The target is a glutaredoxin domain-containing protein.

Target sequence: MADKQYPVTLFSLSWCSFCRAAKQLLTQLEIPFRVFELDQGDFLEPQRQREVRSRLQVLTRSGTLPQLFIGGDSVGGYTDSQAAARDGRLTALLEKHHITTGKP

Starting nanobody sequence, numbered sequentially: QVQLQESGGGLVQAGGSLRLSCKASGIISSIYGMTWYRQAPGKERELVALIANDGNTFTVDSVKGRFTISRDNVQNTVYLEMNNLKPEDTAVYYCNAEDMIRERSYWGQGTQVTVSS

Computed backbone of the complex, before any changes:
């Protein structure tokens, strides 16, 4: 069940430097987000991990992590997310999905 | 298999500059970027700067404007240019490369940077 309080979702590996950089970028921008660590918890089940990774590859056309979503819209990996932050696309997606950044 | 070798560390006075180098060798075709981390005594290793294969960079706020990461693709070497160094930058600096296809991480041995007042 998706958590309505966190419509920004980062698919991640806990050890991955690009994933850590993505988390720091979101934190620096004061964007609340949830993380699915594909190397932890429920995702350790091989069938579930394969399903999630296959879904991500279809949605993003990428086999790599991290992958950032705002609502259901794919932003891409770390480099795409950084570019979207700089060129205003990230702000536009946050507004489209009514996501509040920073303090309430 | 990837091998990473850092160099360029040393002792420097506050306000000074150093350039760290990380030379990568071995099978590097599936490496998607390289990262500098640092670890001060008694603290956890922290990300400092990252450069992706397409040349895009990320630098943490605490060193933004003072540290610059760059890469020489001919020499397979990544640099961390550190300016206006402060005693709080004292740490062992580690180079990291990650093979995202095999989901493996490679680390150098580290190079000590010591900034005295």
């Amino acid at each position: 069940m998706a958590d309505k309080q966190y419509p920004v979702t980062l698919f991640s590996l806990s050890w991955c430097s690009f994933c850590r950089a993505a988390k720091q970028l979101l934190t620096q921008l004061e964007i609340p987000f949830r993380v699915f660590e594909l190397d932890q918890g429920d995702f350790l089940e091989p069938q579930r991990q394969r399903e999630v990774r296959s879904r991500l590859q279809v949605l993003t056309r990428s086999g790599t992590l991290p992958q950032l979503f705002i609502g259901g819209d794919s932003v891409g990996g770390y480099t795409d997310s950084q570019a979207a932050a700089r060129d205003g696309r990230l702000t536009a997606l946050l507004e489209k999905h009514h996501i509040t950044t920073g303090k309430p | 298999q990837v091998q990473l070798q850092e160099s360029g560390g040393g002792l420097v006075q506050a306000g000074g500059s150093l350039r760290l180098s990380c030379k990568a060798s071995g099978i590097i075709s599936s490496i998607y970027g390289m990262t500098w981390y640092r670890q001060a005594p008694g603290k956890e290793r922290e990300l400092v700067a990252l450069i992706a294969n397409d040349g895009n960079t990320f630098t943490v706020d605490s060193v933004k404007g003072r540290f610059t990461i760059s890469r020489d693709n001919v020499q397979n070497t990544v640099y961390l240019e550190m300016n206006n160094l402060k005693p709080e930058d004292t740490a062992v600096y580690y180079c990291n490369a990650e093979d995202m296809i095999r989901e493996r991480s490679y680390w150098g041995q580290g190079t000590q940077v010591t900034v005295s007042s």

All structures and binding outcomes here are computed predictions, not measurements.

## Round 1

Is the binder variant L50V/A52L/E98Y worth pursuing?

Result: No, it is predicted to bind far worse, so the starting design remains the parent sequence. In the parent, binder L50 and A52 in CDR2 rest against target F18, while E98 in CDR3 hydrogen-bonds to target S17. A bulky tyrosine may disrupt that bonding, but the variant has no reliable pose to confirm it.

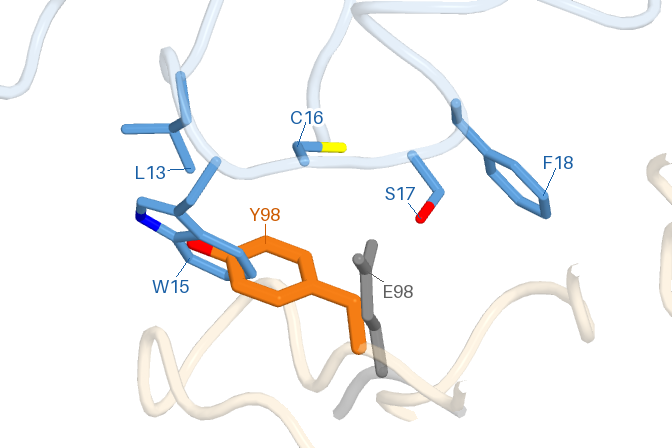
E98Y laid onto the parent pose, with the old side chain gray, the new one orange, and target residues including W15, C16 and S17 blue. Dashes in these pictures mark polar contacts in a single prediction; some don't hold up in repeat predictions, and the text doesn't count them.

## Round 2

Suppose L50A/F58Y is introduced into the binder. What happens to binding?

Result: It is predicted to weaken greatly. In the parent's CDR2, L50 covers target S17 and F18, and F58 lies against target A21, Q24, Q28 and Y78. Alanine removes nonpolar bulk and tyrosine adds a hydroxyl; either could spoil the fit, though the new contacts are uncertain.

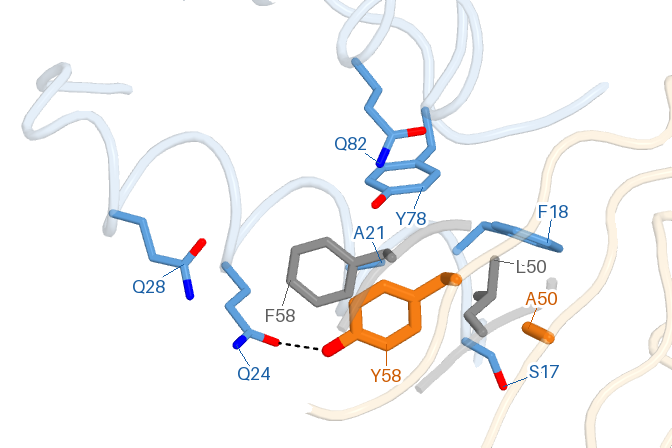
L50A and F58Y with target S17, F18, A21, Q24, Q28 and Y78.

## Round 3

Would you expect G33I/T57N to destabilise the binder–target complex?

Result: Yes, the complex is predicted to be less stable. Binder G33 in CDR1 only grazes target F18, and binder T57 in CDR2 has a backbone hydrogen bond to target Q82. Isoleucine might crowd the site, but the variant cannot be placed with confidence.

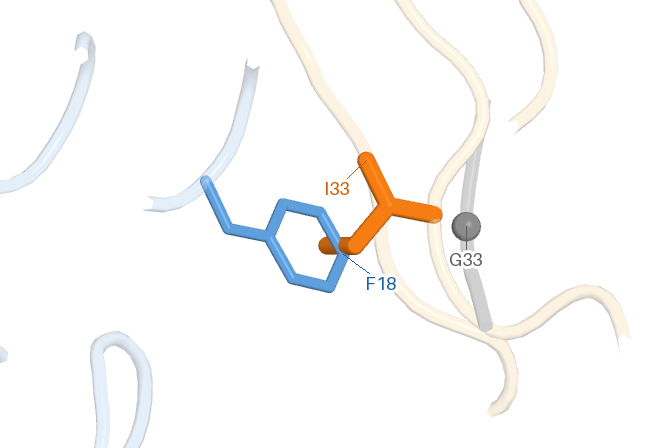
G33I laid onto the parent pose, with target F18.

## Round 4

Does G33I/F58L favour binding or disfavour it?

Result: It strongly disfavours predicted binding, and no dependable pose emerges. Besides adding bulk near target F18, the binder gives up the aromatic ring that reaches from target A21 to Q28. Leucine may cover that helical surface less well.

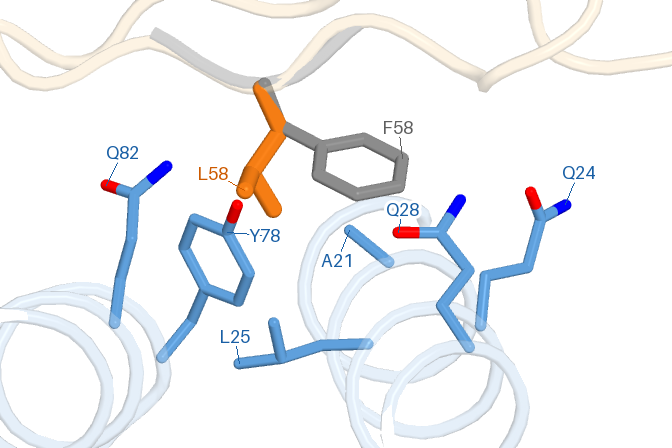
F58L laid onto the parent pose, with target A21, Q24, Q28 and Y78.

## Round 5

Is L50V/S105D worth pursuing for binding?

Result: No, modelled binding is much worse. Valine shortens the binder side chain that meets target S17 and F18, while aspartate adds a charge where CDR3 brushes target W15. Lost packing at binder position 50 is plausible, but the variant's pose is unresolved.

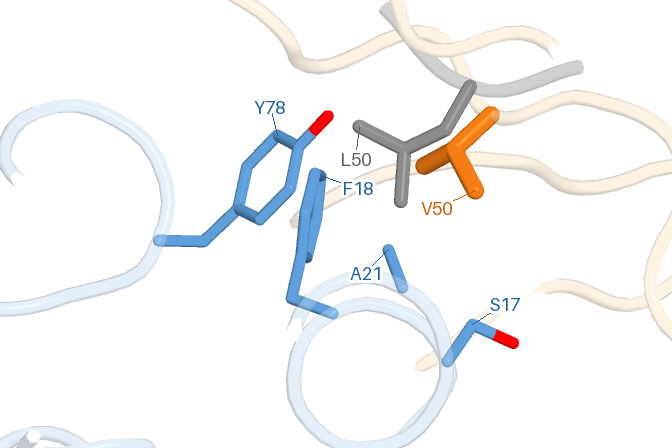
L50V with target S17, F18, A21 and Y78.

## Round 6

Suppose the binder carries F58I/E98D. How does its binding respond?

Result: It is expected to weaken sharply. Isoleucine replaces the binder's broad ring beside the target helix, and aspartate keeps the charge of binder E98 with less reach toward target S17. Without a trustworthy pose, the contacts cannot say which matters.

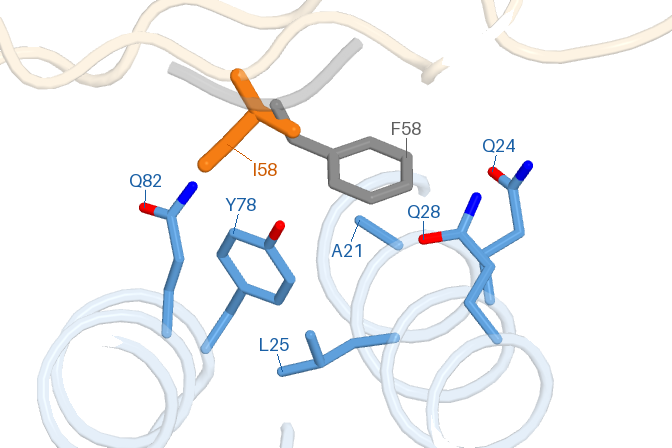
F58I with target A21, Q24, Q28 and Y78.

## Round 7

Would you expect F58N/R104N to destabilise the complex?

Result: Yes, severe destabilisation is predicted, with no clear pose. Binder R104 in CDR3 hardly meets target W15, whereas binder F58 packs extensively. Trading that ring for a small polar amide seems the likelier cause.

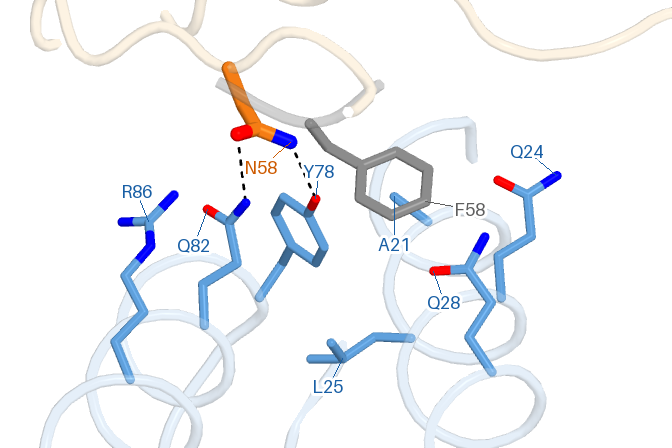
F58N with target A21, Q24, Q28 and Y78.

## Round 8

Does A52D/E98N favour binding or disfavour it?

Result: It favours predicted binding, and this variant becomes the parent sequence. Binder D52 keeps the contact with target F18 and adds a hydrogen bond to target T79. Binder N98 packs less widely than the glutamate, but its neutral amide preserves the hydrogen bonds to target S17.

Elsewhere, binder V60 gains contact with target Q24 and binder D61 a backbone hydrogen bond to target Q28, while binder M100 loses its packing against target W15. The added bonds may help, though neither replacement is tested alone.

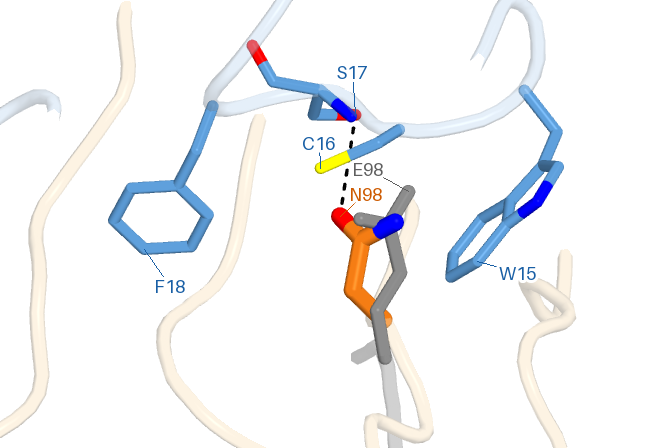
E98N with target W15, C16, S17 and F18.

## Round 9

Is the N53S/F58I/M100R variant worth pursuing?

Result: Yes, it is predicted to bind better and becomes the parent sequence. The pose shifts: binder I58 keeps target Y78 but leaves target A21, Q24, L25 and Q28 for F18. Binder position 53 makes no lasting contact before or after, and position 100 stays marginal.

Binder T35 gains a hydrogen bond to target S17, and binder L47 gains packing there plus a backbone hydrogen bond to target Q24. The bonds to target T79 and Q82 disappear, as does binder Y37's packing against S17. Compact isoleucine may suit this new seating, but F58I also appears in round 6, so its companions evidently matter.

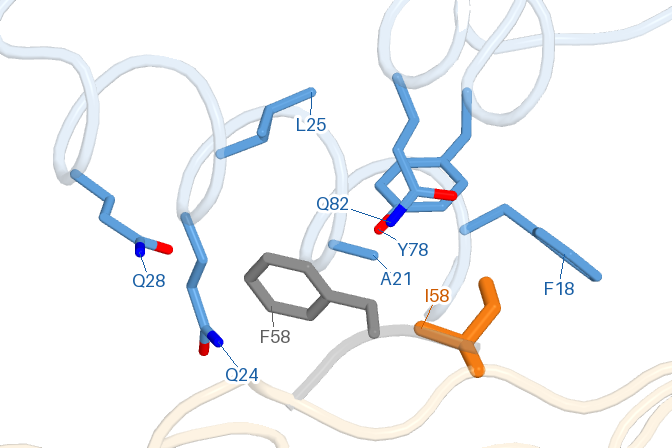
F58I with target F18, A21, Q24, Q28 and Y78.

## Round 10

Suppose T35Y/L50P/S105R is introduced. What happens to binding?

Result: Predicted binding falls steeply, and the pose is uncertain. Binder T35 and L50 both meet target S17 in the parent. Tyrosine may be too large there, proline may distort the binder's strand, and arginine at 105 may be repelled by target R20.

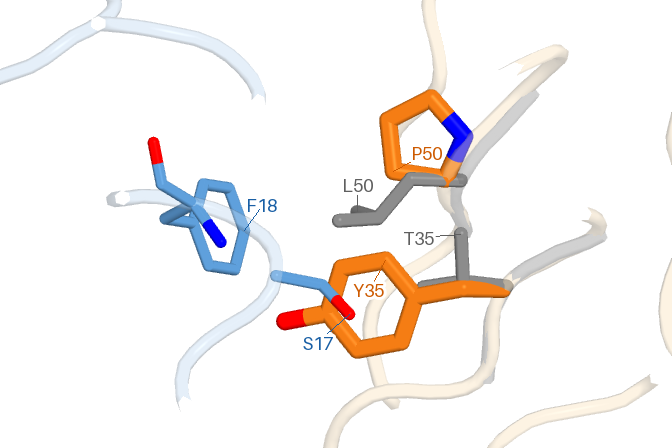
T35Y and L50P laid onto the parent pose, with target S17 and F18.

## Round 11

Would you expect E103F/R104Y to destabilise the complex?

Result: Yes, the modelled complex is far less stable and has no convincing pose. Binder E103 in CDR3 lies against target W15, shares a backbone hydrogen bond with it and forms a salt bridge with target R53. Phenylalanine cannot supply that charge pair, which probably matters more than replacing the binder's peripheral R104.

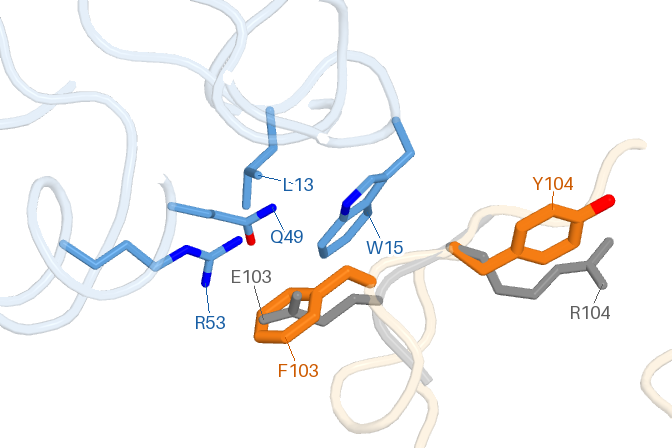
E103F and R104Y laid onto the parent pose, with target W15, Q49 and R53.

## Round 12

Does N98T/R104Y favour binding or disfavour it?

Result: It is predicted to disfavour binding heavily. Binder N98 hydrogen-bonds to the target backbone at W15 and S17, which a shorter, branched threonine may not reach. However, the new contacts are unknown, and R104Y, shared with round 11, could also contribute.

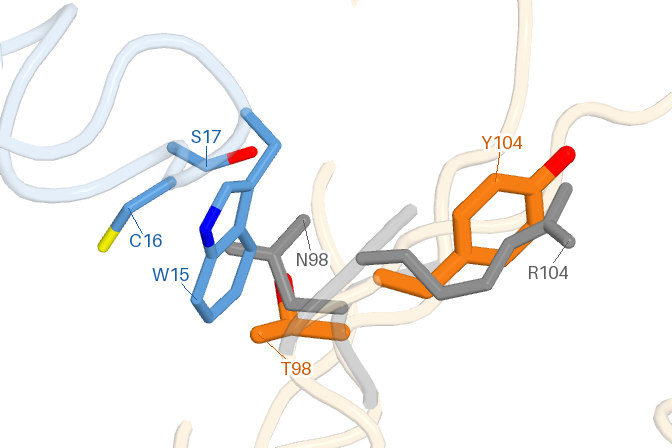
N98T and R104Y with target W15, C16 and S17.

## Round 13

Is I58L/N98D worth pursuing for binding?

Result: No, it is predicted to bind worse. Binder L58 retains target Y78 but loses F18. Binder D98 keeps the hydrogen bond to the backbone of target S17 but loses those to its side chain and to the W15 backbone, perhaps partly because aspartate lacks the amide's donor group. Bonds to target Q24 and Q28 also go, although binder Y37 again packs against S17.

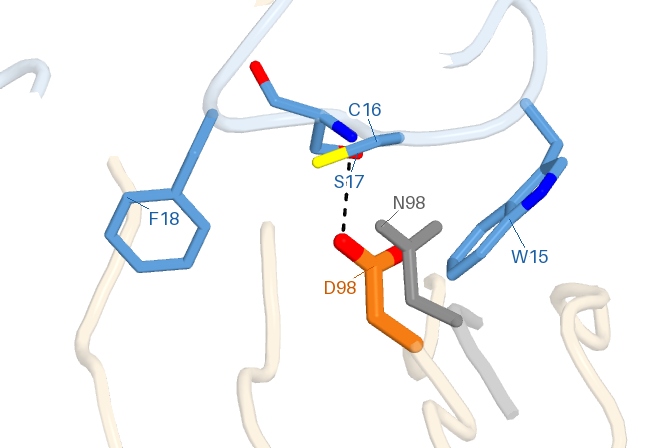
N98D with target W15, C16, S17 and F18.

## Round 14

Suppose the binder receives L50Q/R100N. What becomes of its binding?

Result: It is expected to be far weaker, with no reliable pose. Binder R100 only skims target W15, so suspicion falls mainly on binder position 50, where polar glutamine may be a poor substitute for leucine against the ring of target F18.

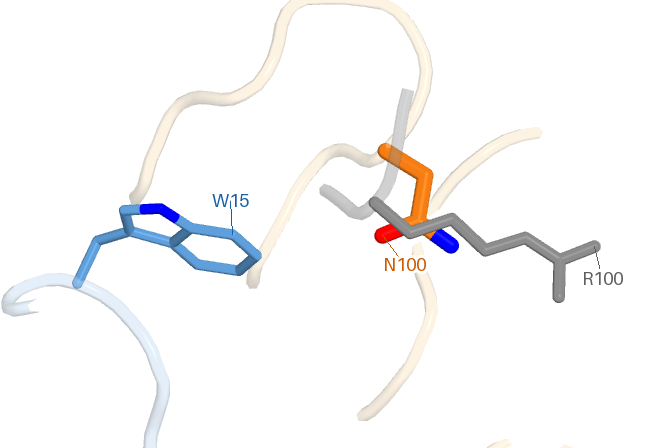
R100N laid onto the parent pose, with target W15.

## Round 15

Would you expect I58K/N98D to destabilise the complex?

Result: Yes, a large loss of stability is predicted. Binder K58 touches target Y78 but not F18, and binder D98 again lacks the bond to the target W15 backbone. Target S17 loses its hydrogen bond with binder T35 and its packing with binder L50, though binder Y37 gains contacts with target S17 and R20. Only position 58 differs from round 13, suggesting that charged lysine suits this aromatic patch less than leucine does.

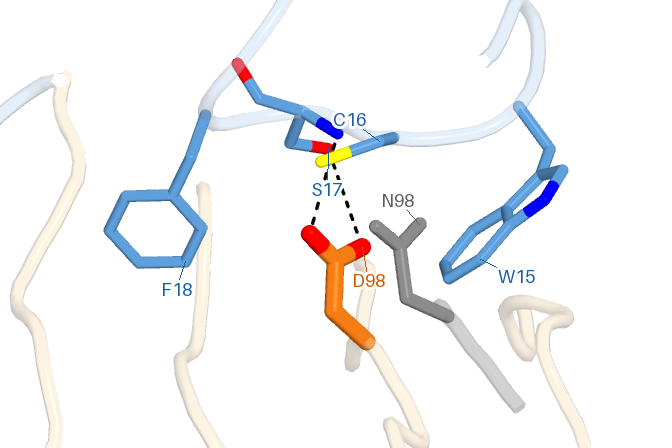
N98D with target W15, C16, S17 and F18.

## Round 16

Does I58F/N98E favour binding or disfavour it?

Result: It disfavours computed binding. Restoring these starting residues shifts the pose: binder F58 trades target F18 for the stretch from A21 to Q28, and binder E98 bonds to target S17 but not the W15 backbone. Binder D52 regains its bond to target T79, but binder L47 and L50 stop packing against target S17, and L47 loses its bond to target Q24. The ring's wider contact apparently does not compensate.

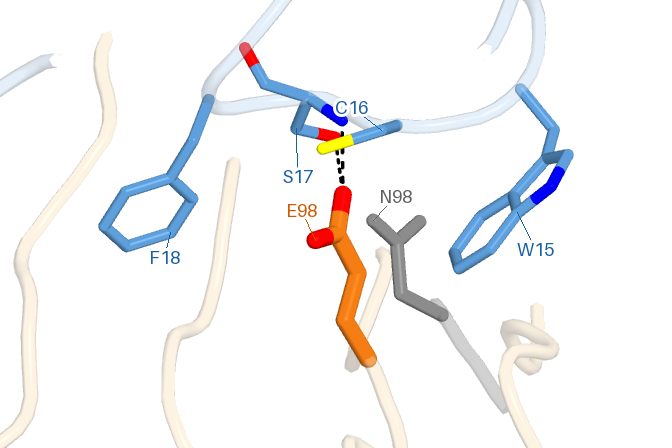
N98E with target W15, C16, S17 and F18.

## Round 17

Is the G33V/S105E variant worth pursuing?

Result: Yes, it is predicted to bind better, and both replacements are kept. Binder V33 rests on target F18, where glycine makes no steady contact. Binder E105 turns a glancing touch on target W15 into packing and forms a salt bridge with target R20, which also gains a hydrogen bond from binder Y37.

Together, these gains seem to outweigh the lost packing of binder Y32 and L47 on target F18 and R20, respectively, and the lost bond from binder N98 to the target S17 side chain.

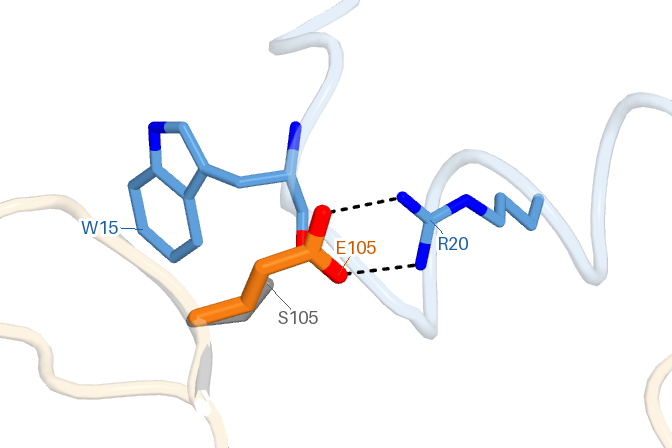
S105E with target W15 and R20.

## What the predictions favour

The best design carries G33V/A52D/N53S/F58I/E98N/M100R/S105E. It is predicted to bind far better than the starting design, with moderate confidence in its interface.

Final sequence: QVQLQESGGGLVQAGGSLRLSCKASGIISSIYVMTWYRQAPGKERELVALIDSDGNTITVDSVKGRFTISRDNVQNTVYLEMNNLKPEDTAVYYCNANDRIREREYWGQGTQVTVSS

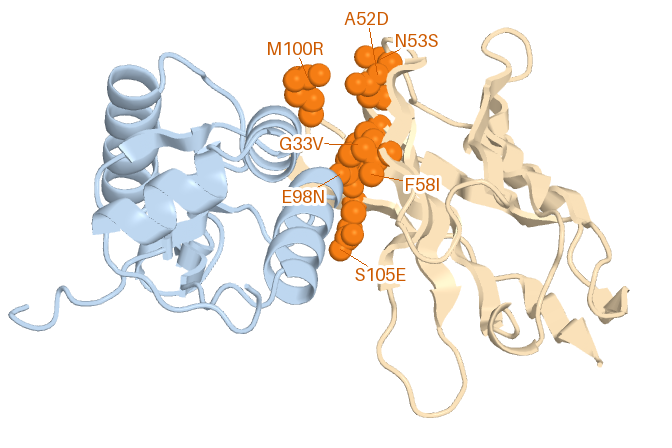
The final complex, with the target pale blue, the binder pale orange and side chains that differ from the start as orange spheres.

The predictions favour nonpolar cover for target F18 from binder V33, L50 and I58, with D52 alongside and I58 also meeting target Y78. Around target S17 they favour hydrogen-bonding side chains: binder T35, Y37 and N96, plus a neutral asparagine at 98 for the target backbone at W15 and S17. Glutamates suit binder positions 103 and 105, where they lie against target W15 and pair with target R53 and R20, respectively.

Because replacements always come in groups, the cautions are tentative. The predictions argue against replacing binder L50 with smaller residues, proline or glutamine, and against asparagine or lysine at 58, an acid, threonine or tyrosine in place of N98, bulk at 35 and loss of the charge at 103. At binder position 33, they favour valine while suggesting that isoleucine may be too large.